The starting design is a 121-residue nanobody that lies across several helices and the N-terminal loop of its target, a carboxymuconolactone decarboxylase-like domain-containing protein. All structures and binding effects described here come from computation, not measurement.

Target sequence: MSREKTELPKTFVAFSDRFPELQDAHQQLGKVLADAGPLDEKSRALVKLGVCVGAGRESALKSHIRRSLELGITRKEIEHALVLGMNSIGFPATVAAWQWAQEALSKE

Starting design: QWQLVESGGGLVQAGGSLRLSCTASGFTLSLYDMAWYRQTAGNEREWVAFISTEGTTNYAKSVKGRFTISRDNAKNTVYLQMNSLKPEDTAVYYCATKVRGPWDGDYHYYWGQGTPVTVSS

The predicted pose of the binder on its target:
């Protein structure tokens, strides 16, 4: 029977095969950003949640929530990070992000 | 071409130990978070252990204290040390990596072929 080998999008796989050095550089940027300052791994993950809320990026927010849980960040910490920027981005945008987040949190 | 190959599975008695290995080729393992999952027949894959690129580890409640995830970046390999094994640990074990997609925060799993583990009473 078939075995699961990859779940990457077809266009992403084709791009990475065509431009392997760009894919490596893309991953390396993440490492450079992590090393650019003194924030620890969990703090950086929480900052990324706030960025995703402010940018209104549903897919990215859900993915960063799942990674935050893998890092051992608590649901209470995640929820605090989600709402922390409400006085900067507004109540409707915060509620929208909260609603997206409930989907990722309920699957855990 | 990217490949993850698990090894080290087998038959072991309850209370015993087993060490699984997962060797990556076609990519630099140190740039990726790694995880172990397991699957029994008719069920979805269950998360077991996680290790970040920076060495932060986390475990499912059912295995915490008994299993240890680690990696050797020089060998492009991640390990799962399984101690105090129980019959309920019987499953096919998969290693996985999260690959950053074309959008920031868009991650997808890339899976190995799996290695079976059977724990007898």
């Amino acid at each position: 029977m078939s075995r699961e080998k990859t779940e990457l999008p077809k266009t992403f796989v084709a791009f990475s095969d065509r431009f392997p050095e760009l894919q490596d550089a893309h991953q390396q940027l993440g490492k450079v950003l992590a090393d650019a300052g003194p924030l620890d791994e969990k703090s950086r993950a929480l900052v990324k949640l706030g960025v995703c809320v402010g940018a209104g990026r549903e897919s990215a927010l859900k993915s960063h929530i799942r990674r935050s849980l893998e890092l051992g960040i608590t649901r209470k910490e995640i929820e605090h990070a989600l709402v922390l920027g409400m006085n900067s981005i507004g109540f409707p945008a915060t509620v929208a992000a909260w609603q997206w987040a409930q989907e990722a949190l309920s699957k855990e | 071409q990217w490949q993850l190959v698990e090894s080290g599975g087998g038959l072991v008695q309850a209370g015993g130990s087993l060490r699984l290995s997962c060797t990556a080729s076609g990519f630099t393992l140190s740039l990726y978070d790694m995880a172990w999952y397991r699957q029994t027949a008719g069920n979805e894959r269950e998360w077991v252990a996680f290790i970040s690129t920076e060495g932060t580890t986390n475990y499912a409640k059912s295995v915490k204290g008994r299993f240890t995830i680690s990696r050797d970046n020089a060998k492009n390999t991640v390990y799962l040390q399984m101690n105090s094994l129980k019959p309920e640990d019987t499953a096919v074990y998969y290693c996985a990596t999260k690959v950053r997609g074309p959008w920031d925060g868009d991650y997808h799993y890339y899976w190995g072929q799996g290695t079976p583990v059977t724990v007898s009473s």

Residues are numbered sequentially along each chain, without an antibody numbering scheme. The binder's CDR1 loop meets target Q27, Q28 and R67, while CDR2 covers target E41, R44 and L69 to L71. CDR3 reaches from target L8, P9 and F12 across to K48, S63 and E70. Each design is built on and compared with the reference, the best design so far, which is initially the starting sequence.

## Design 1: positions 58 and 99

Replacing N with L at position 58 and V with L at position 99 has a predicted consequence for complex formation: a loss. In CDR2, leucine gives up hydrogen bonds to the backbone of target L69 and E70 and rests against M1 and L71. In CDR3, L99 keeps target L8 but trades F12 for Q23. Either replacement could be responsible.

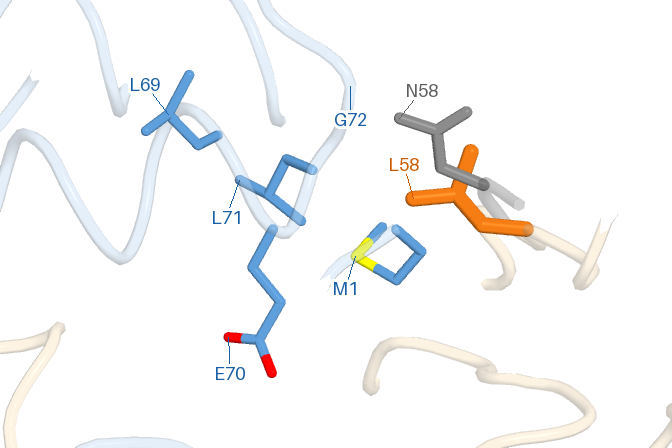
N to L at position 58 near target M1 and L69 to G72, with the old side chain gray, the new one orange and target residues blue. The close-ups each come from a single predicted structure, whose polar contacts are dashed; the text goes by what most predictions agree on, which may be fewer bonds.

## Design 2: positions 99 and 110

When V to G at position 99 and Y to L at position 110 are modeled, the complex is stabilized. Glycine leaves target L8 and F12 and only grazes Q27, while position 110 loses a faint contact with target L8. Elsewhere in CDR3, P102, D104 and D106 gain contacts with target P9, H64 and R67, respectively, suggesting that the loop settles more closely. This becomes the reference.

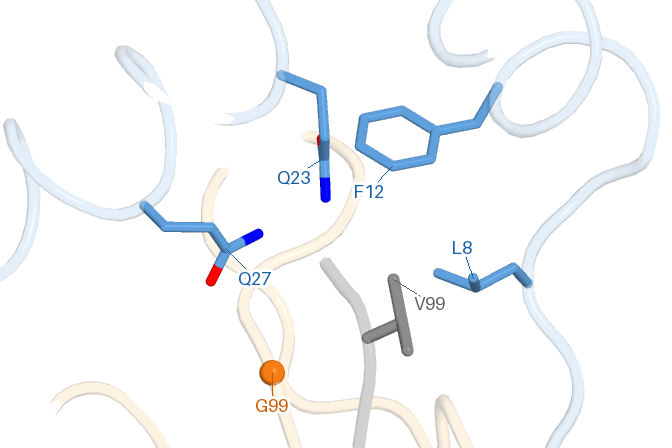
V to G at position 99, with target L8, F12, Q23 and Q27.

## Design 3: positions 32 and 54

The predicted outcome of Y to R at position 32 and E to D at position 54 is a large loss of binding. R32 in CDR1 still meets target Q27, and D54 in CDR2 keeps the salt bridge to target R44. Binder N58 loses its bond to the target L69 backbone, but the contacts do not explain so large an effect.

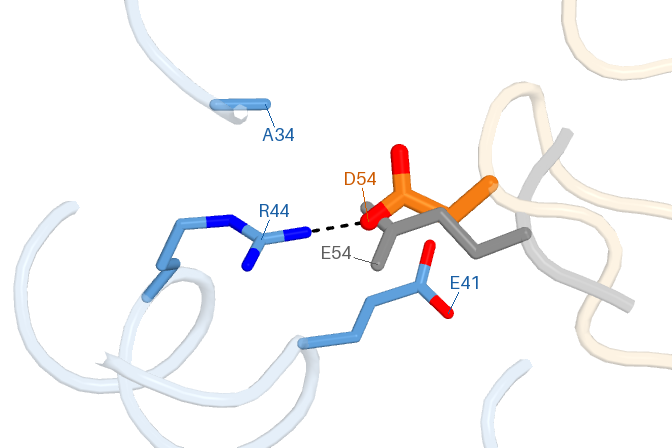
E to D at position 54, with target A34, E41 and R44.

## Design 4: positions 56 and 107

For T to Y at position 56 and Y to R at position 107, the computed effect on complex formation is a loss. Y56 in CDR2 trades a hydrogen bond with target E41 for one with the L71 backbone. In CDR3, a ring lying against target E7, L8 and P9 gives way to an arginine that only skims the surface, a plausible cost.

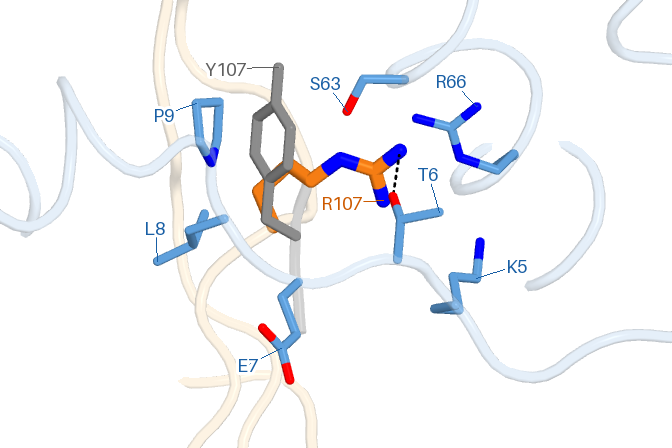
Y to R at position 107, with target K5 to P9, S63 and R66.

## Design 5: position 58

When N to S at position 58 is modeled, the complex is essentially unaffected. Serine keeps the hydrogen bond to the backbone of target E70 and drops the one to L69, which therefore seems dispensable. The reference retains asparagine.

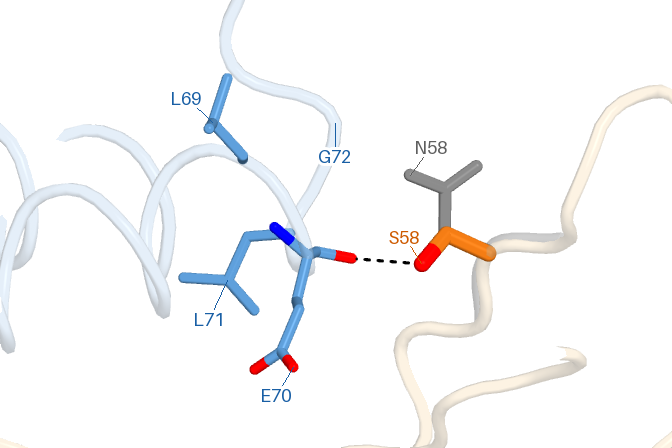
N to S at position 58, with target L69 to G72.

## Design 6: positions 33 and 104

The expected outcome of D to E at position 33 and D to S at position 104 is weaker binding. The longer E33 in CDR1 still pairs with target R67 but brings its negative charge near target E41 and E70. S104 in CDR3 loses the salt bridge to target K48 and the backbone hydrogen bond to H64, and the binder shifts. Both replacements may worsen the match of charges.

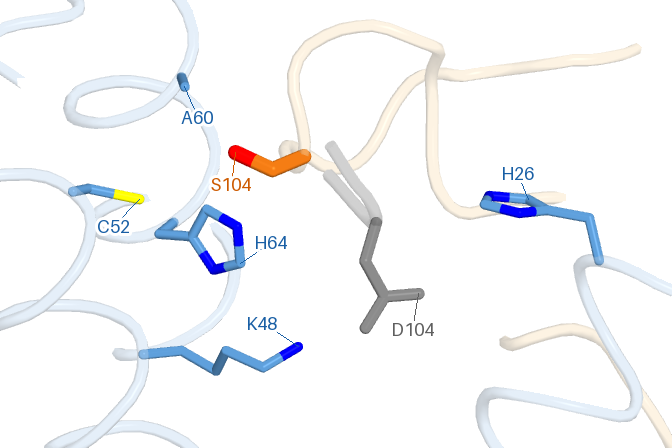
D to S at position 104, with target K48, A60 and H64.

## Design 7: positions 98 and 107

K to I at position 98 and Y to D at position 107 bring a predicted loss in complex formation. Both lie in CDR3. Isoleucine cannot sustain lysine's salt bridge to target E70. D107 gains one with target R66 and stays against L8, but no longer covers E7 and P9. The new ion pair apparently fails to compensate.

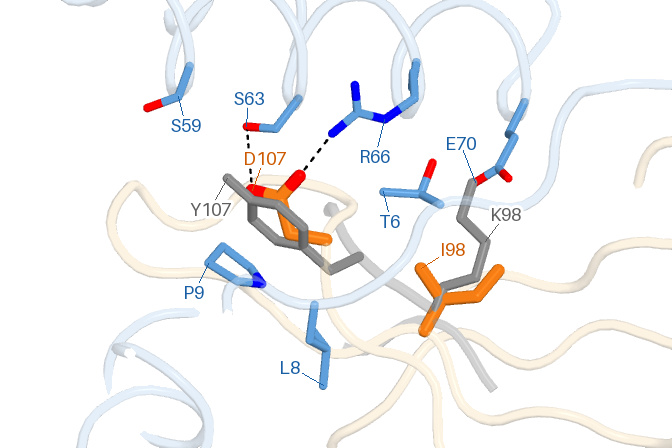
K to I at position 98 and Y to D at position 107, with target L8, P9, R66 and E70.

## Design 8: positions 100 and 106

Modeling R to D at position 100 and D to F at position 106 leaves the complex about as stable. These CDR3 positions keep their backbone hydrogen bonds to target Q27 and S63. D100 gives up packing against target Q27 and G30, while F106 lies against target S63 and R67 without the former salt bridge to R67 or repulsion from E70. Opposing effects may cancel, and neither replacement is kept.

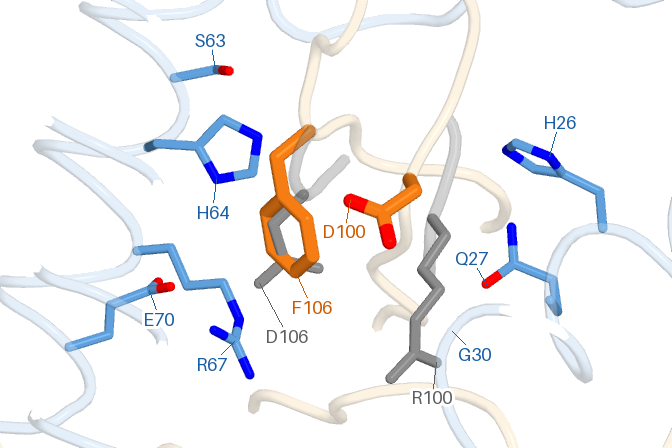
R to D at position 100 and D to F at position 106, with target Q27, G30, S63 and R67.

## Design 9: position 106

The outcome of D to Q at position 106 is a predicted gain in binding. Glutamine preserves the backbone hydrogen bond to target S63 and the packing against R67. Being neutral, it forfeits the salt bridge to target R67 but also removes a negative charge beside target E70. That relief seems to be worth more than the ion pair. This becomes the reference.

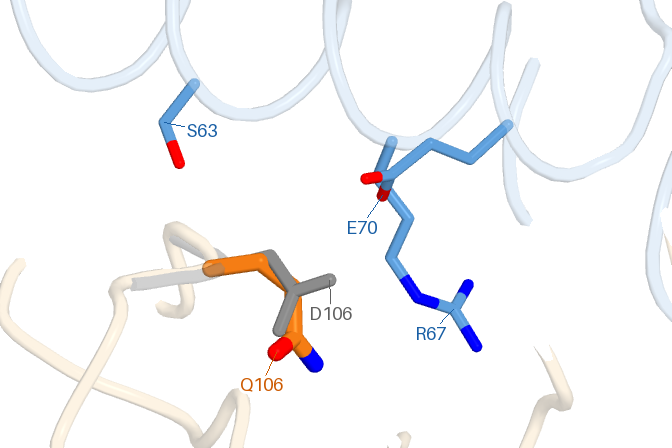
D to Q at position 106, with target S63, R67 and E70.

## Design 10: positions 33 and 109

For D to Q at position 33 and Y to D at position 109, the predicted consequence for complex formation is a large loss. Q33 merely brushes target R67, where aspartate forms a salt bridge. In CDR3, tyrosine lies against target L8 and hydrogen-bonds to Q23 and Q27, whereas the short D109 finds no lasting partner. The two costs cannot be separated.

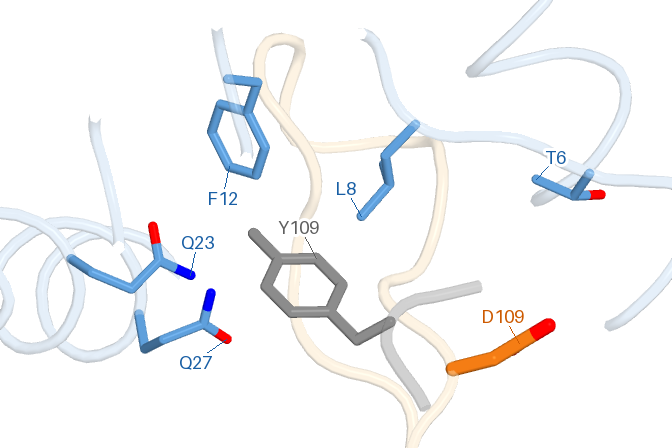
Y to D at position 109, with target L8, Q23 and Q27.

## Design 11: positions 50 and 107

When F to R at position 50 and Y to R at position 107 are modeled, the complex is strongly destabilized. R50 in CDR2 exchanges ring packing against target E70 and L71 for a salt bridge to E70, and approaches target R67. R107 hydrogen-bonds to target S59 but leaves P9 and sits near R66. Lost packing and repulsion between arginines probably both contribute.

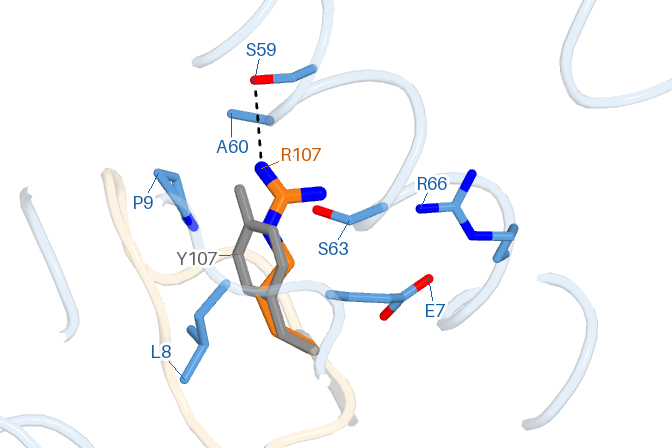
Y to R at position 107, with target E7 to P9, S59 and R66.

## Design 12: positions 33 and 106

The computed outcome of D to Y at position 33 and Q to I at position 106 is a loss of binding. Y33 touches and hydrogen-bonds to target R67 but cannot form the salt bridge. I106 keeps glutamine's contacts with target S63 and R67. The missing charge is the more visible explanation, although isoleucine may share the cost.

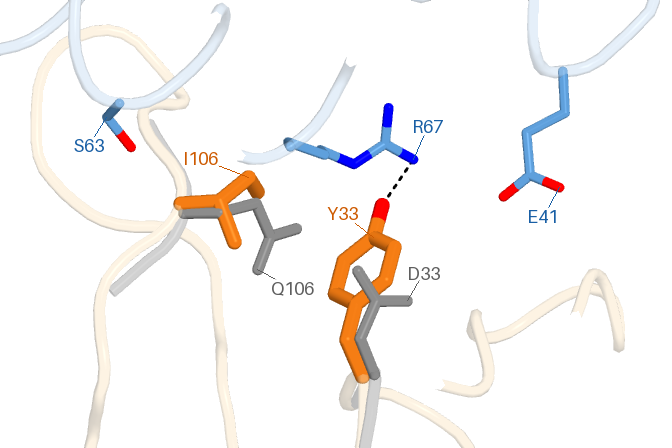
D to Y at position 33 and Q to I at position 106, with target E41, S63 and R67.

## Design 13: position 110

L to Y at position 110 makes no real difference to predicted complex formation. Neither side chain holds a persistent contact, though binder H108 now meets target E7. Because this reverses half of design 2 without penalty, G99 is the likely source of that earlier gain. The reference keeps leucine.

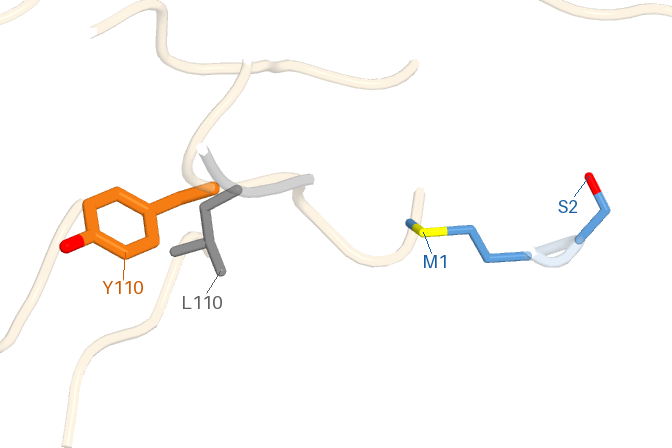
L to Y at position 110, with target M1 and S2.

## Design 14: positions 102 and 105

When P to Y at position 102 and G to S at position 105 are modeled, the complex is destabilized. Proline nestles against target P9 and F12, whereas tyrosine only grazes target A60 and H64. The backbone hydrogen bond from position 105 moves from target H64 to S63, and the binder changes position. This stretch of CDR3 may need compact residues to hold its shape.

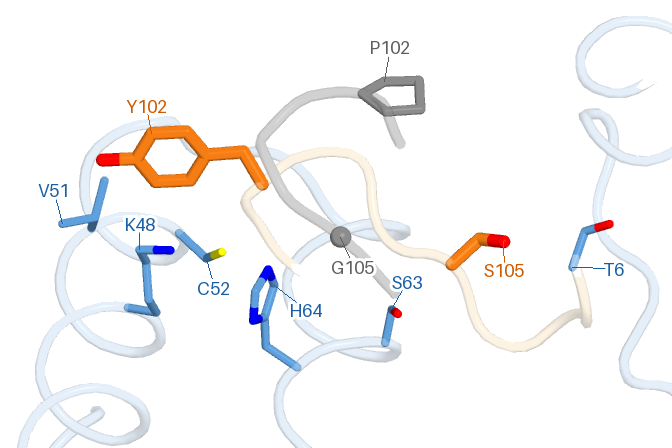
P to Y at position 102 and G to S at position 105, with target K48, S63 and H64 and the old binder overlaid on the new pose.

## Design 15: position 101

The predicted outcome of G to I at position 101 is weaker binding. Isoleucine reaches target P9 and F12, but the CDR3 backbone loses its hydrogen bond to target H26. The binder moves, and its R100 no longer rests against target Q27 and G30. The original fit seems to leave no room for a bulky side chain here.

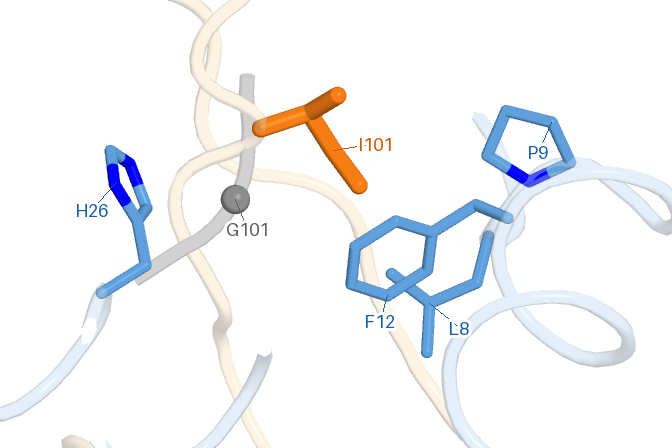
G to I at position 101, with target L8, P9, F12 and H26.

## Design 16: positions 52 and 109

S to R at position 52 and Y to V at position 109 bring a large loss in predicted complex formation. R52 in CDR2 turns a hydrogen bond with target E41 into a salt bridge but places positive charge near target R67. V109 keeps target L8 and bonds through its backbone to T6, yet loses Q23 and Q27. As in design 10, a large loss accompanies removal of Y109, though neither design isolates it.

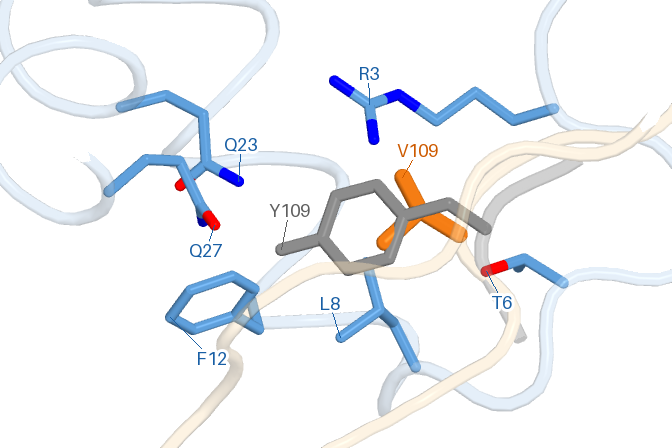
Y to V at position 109, with target T6, L8, Q23 and Q27.

## Design 17: positions 31 and 102

Modeling L to T at position 31 and P to V at position 102 destabilizes the complex. In CDR1, leucine lies against target Q28 and K31, while the shorter threonine only skims Q27 and Q28. V102 retains target F12 but loses P9, and the binder shifts. Reduced nonpolar contact at either site could account for the result.

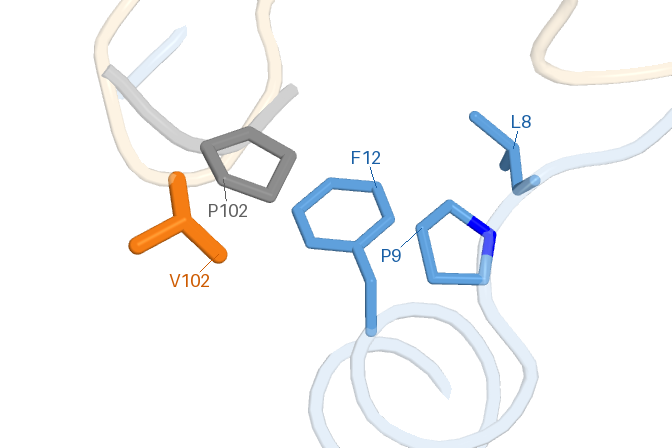
P to V at position 102, with target L8, P9 and F12.

## Design 18: positions 32 and 108

The expected outcome of Y to F at position 32 and H to Y at position 108 is a gain in binding. F32 meets target Q27 just as tyrosine does. In CDR3, H108 bonds through its backbone to target T6, whereas Y108 pairs backbone to backbone with target E7, rests against it and hydrogen-bonds to E70. The contacts point to position 108, although neither replacement is tested alone. Both enter the reference.

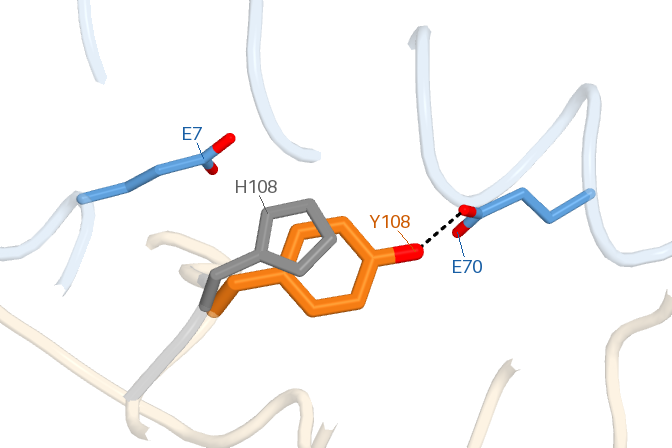
H to Y at position 108, with target E7 and E70.

## Design 19: position 101

For G to Y at position 101, the predicted consequence for complex formation is a loss. The ring finds target F12, but the backbone bond to target H26 disappears, the binder shifts and its P102 leaves target P9. The resemblance to isoleucine supports the inference that bulk here displaces the loop.

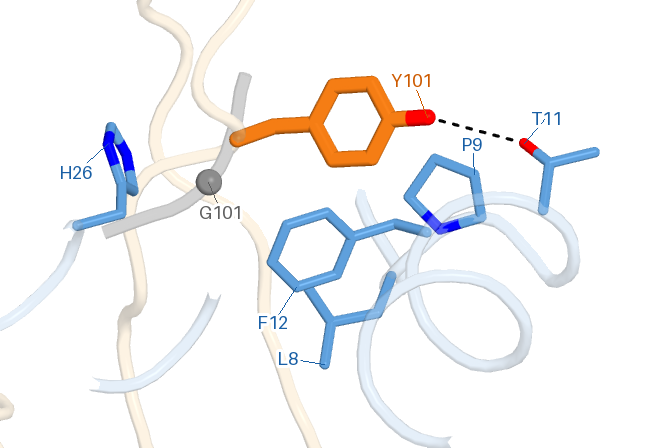
G to Y at position 101, with target P9, F12 and H26.

## The final design

The best of the series is design 18, predicted to bind far better than the start. It carries Y to F at position 32, V to G at position 99, D to Q at position 106, H to Y at position 108 and Y to L at position 110.

Final sequence: QWQLVESGGGLVQAGGSLRLSCTASGFTLSLFDMAWYRQTAGNEREWVAFISTEGTTNYAKSVKGRFTISRDNAKNTVYLQMNSLKPEDTAVYYCATKGRGPWDGQYYYLWGQGTPVTVSS

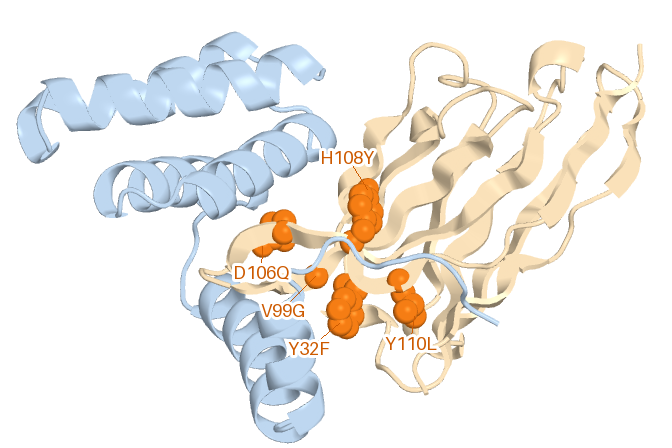
The whole final complex, with the target pale blue, the binder pale orange and side chains that differ from the start as orange spheres.

The predictions favor a binder whose CDR3 fits closely, with glycine at 99 and 101, proline at 102 and neutral glutamine at 106. Tyrosines at 107, 108 and 109 cover the target's N-terminal loop while hydrogen-bonding to its helices. Binder D33, K98 and D104 supply charges opposite target R67, E70 and K48, respectively, and binder L31 and F50 add nonpolar packing. Small polar residues at 52 and 56 suit target E41. Position 58 accepts asparagine or serine, and 110 accepts leucine or tyrosine. Many of these preferences rest on paired replacements, so those at 101 and 106, tested singly, are the firmest.

The predictions disfavor bulk at binder position 101, removal of the rings at 107 and 109, and charges placed beside like charges, especially near target R66, R67 and E70. On this closely mixed surface, a salt bridge is expected to help only if the surrounding charges also suit it.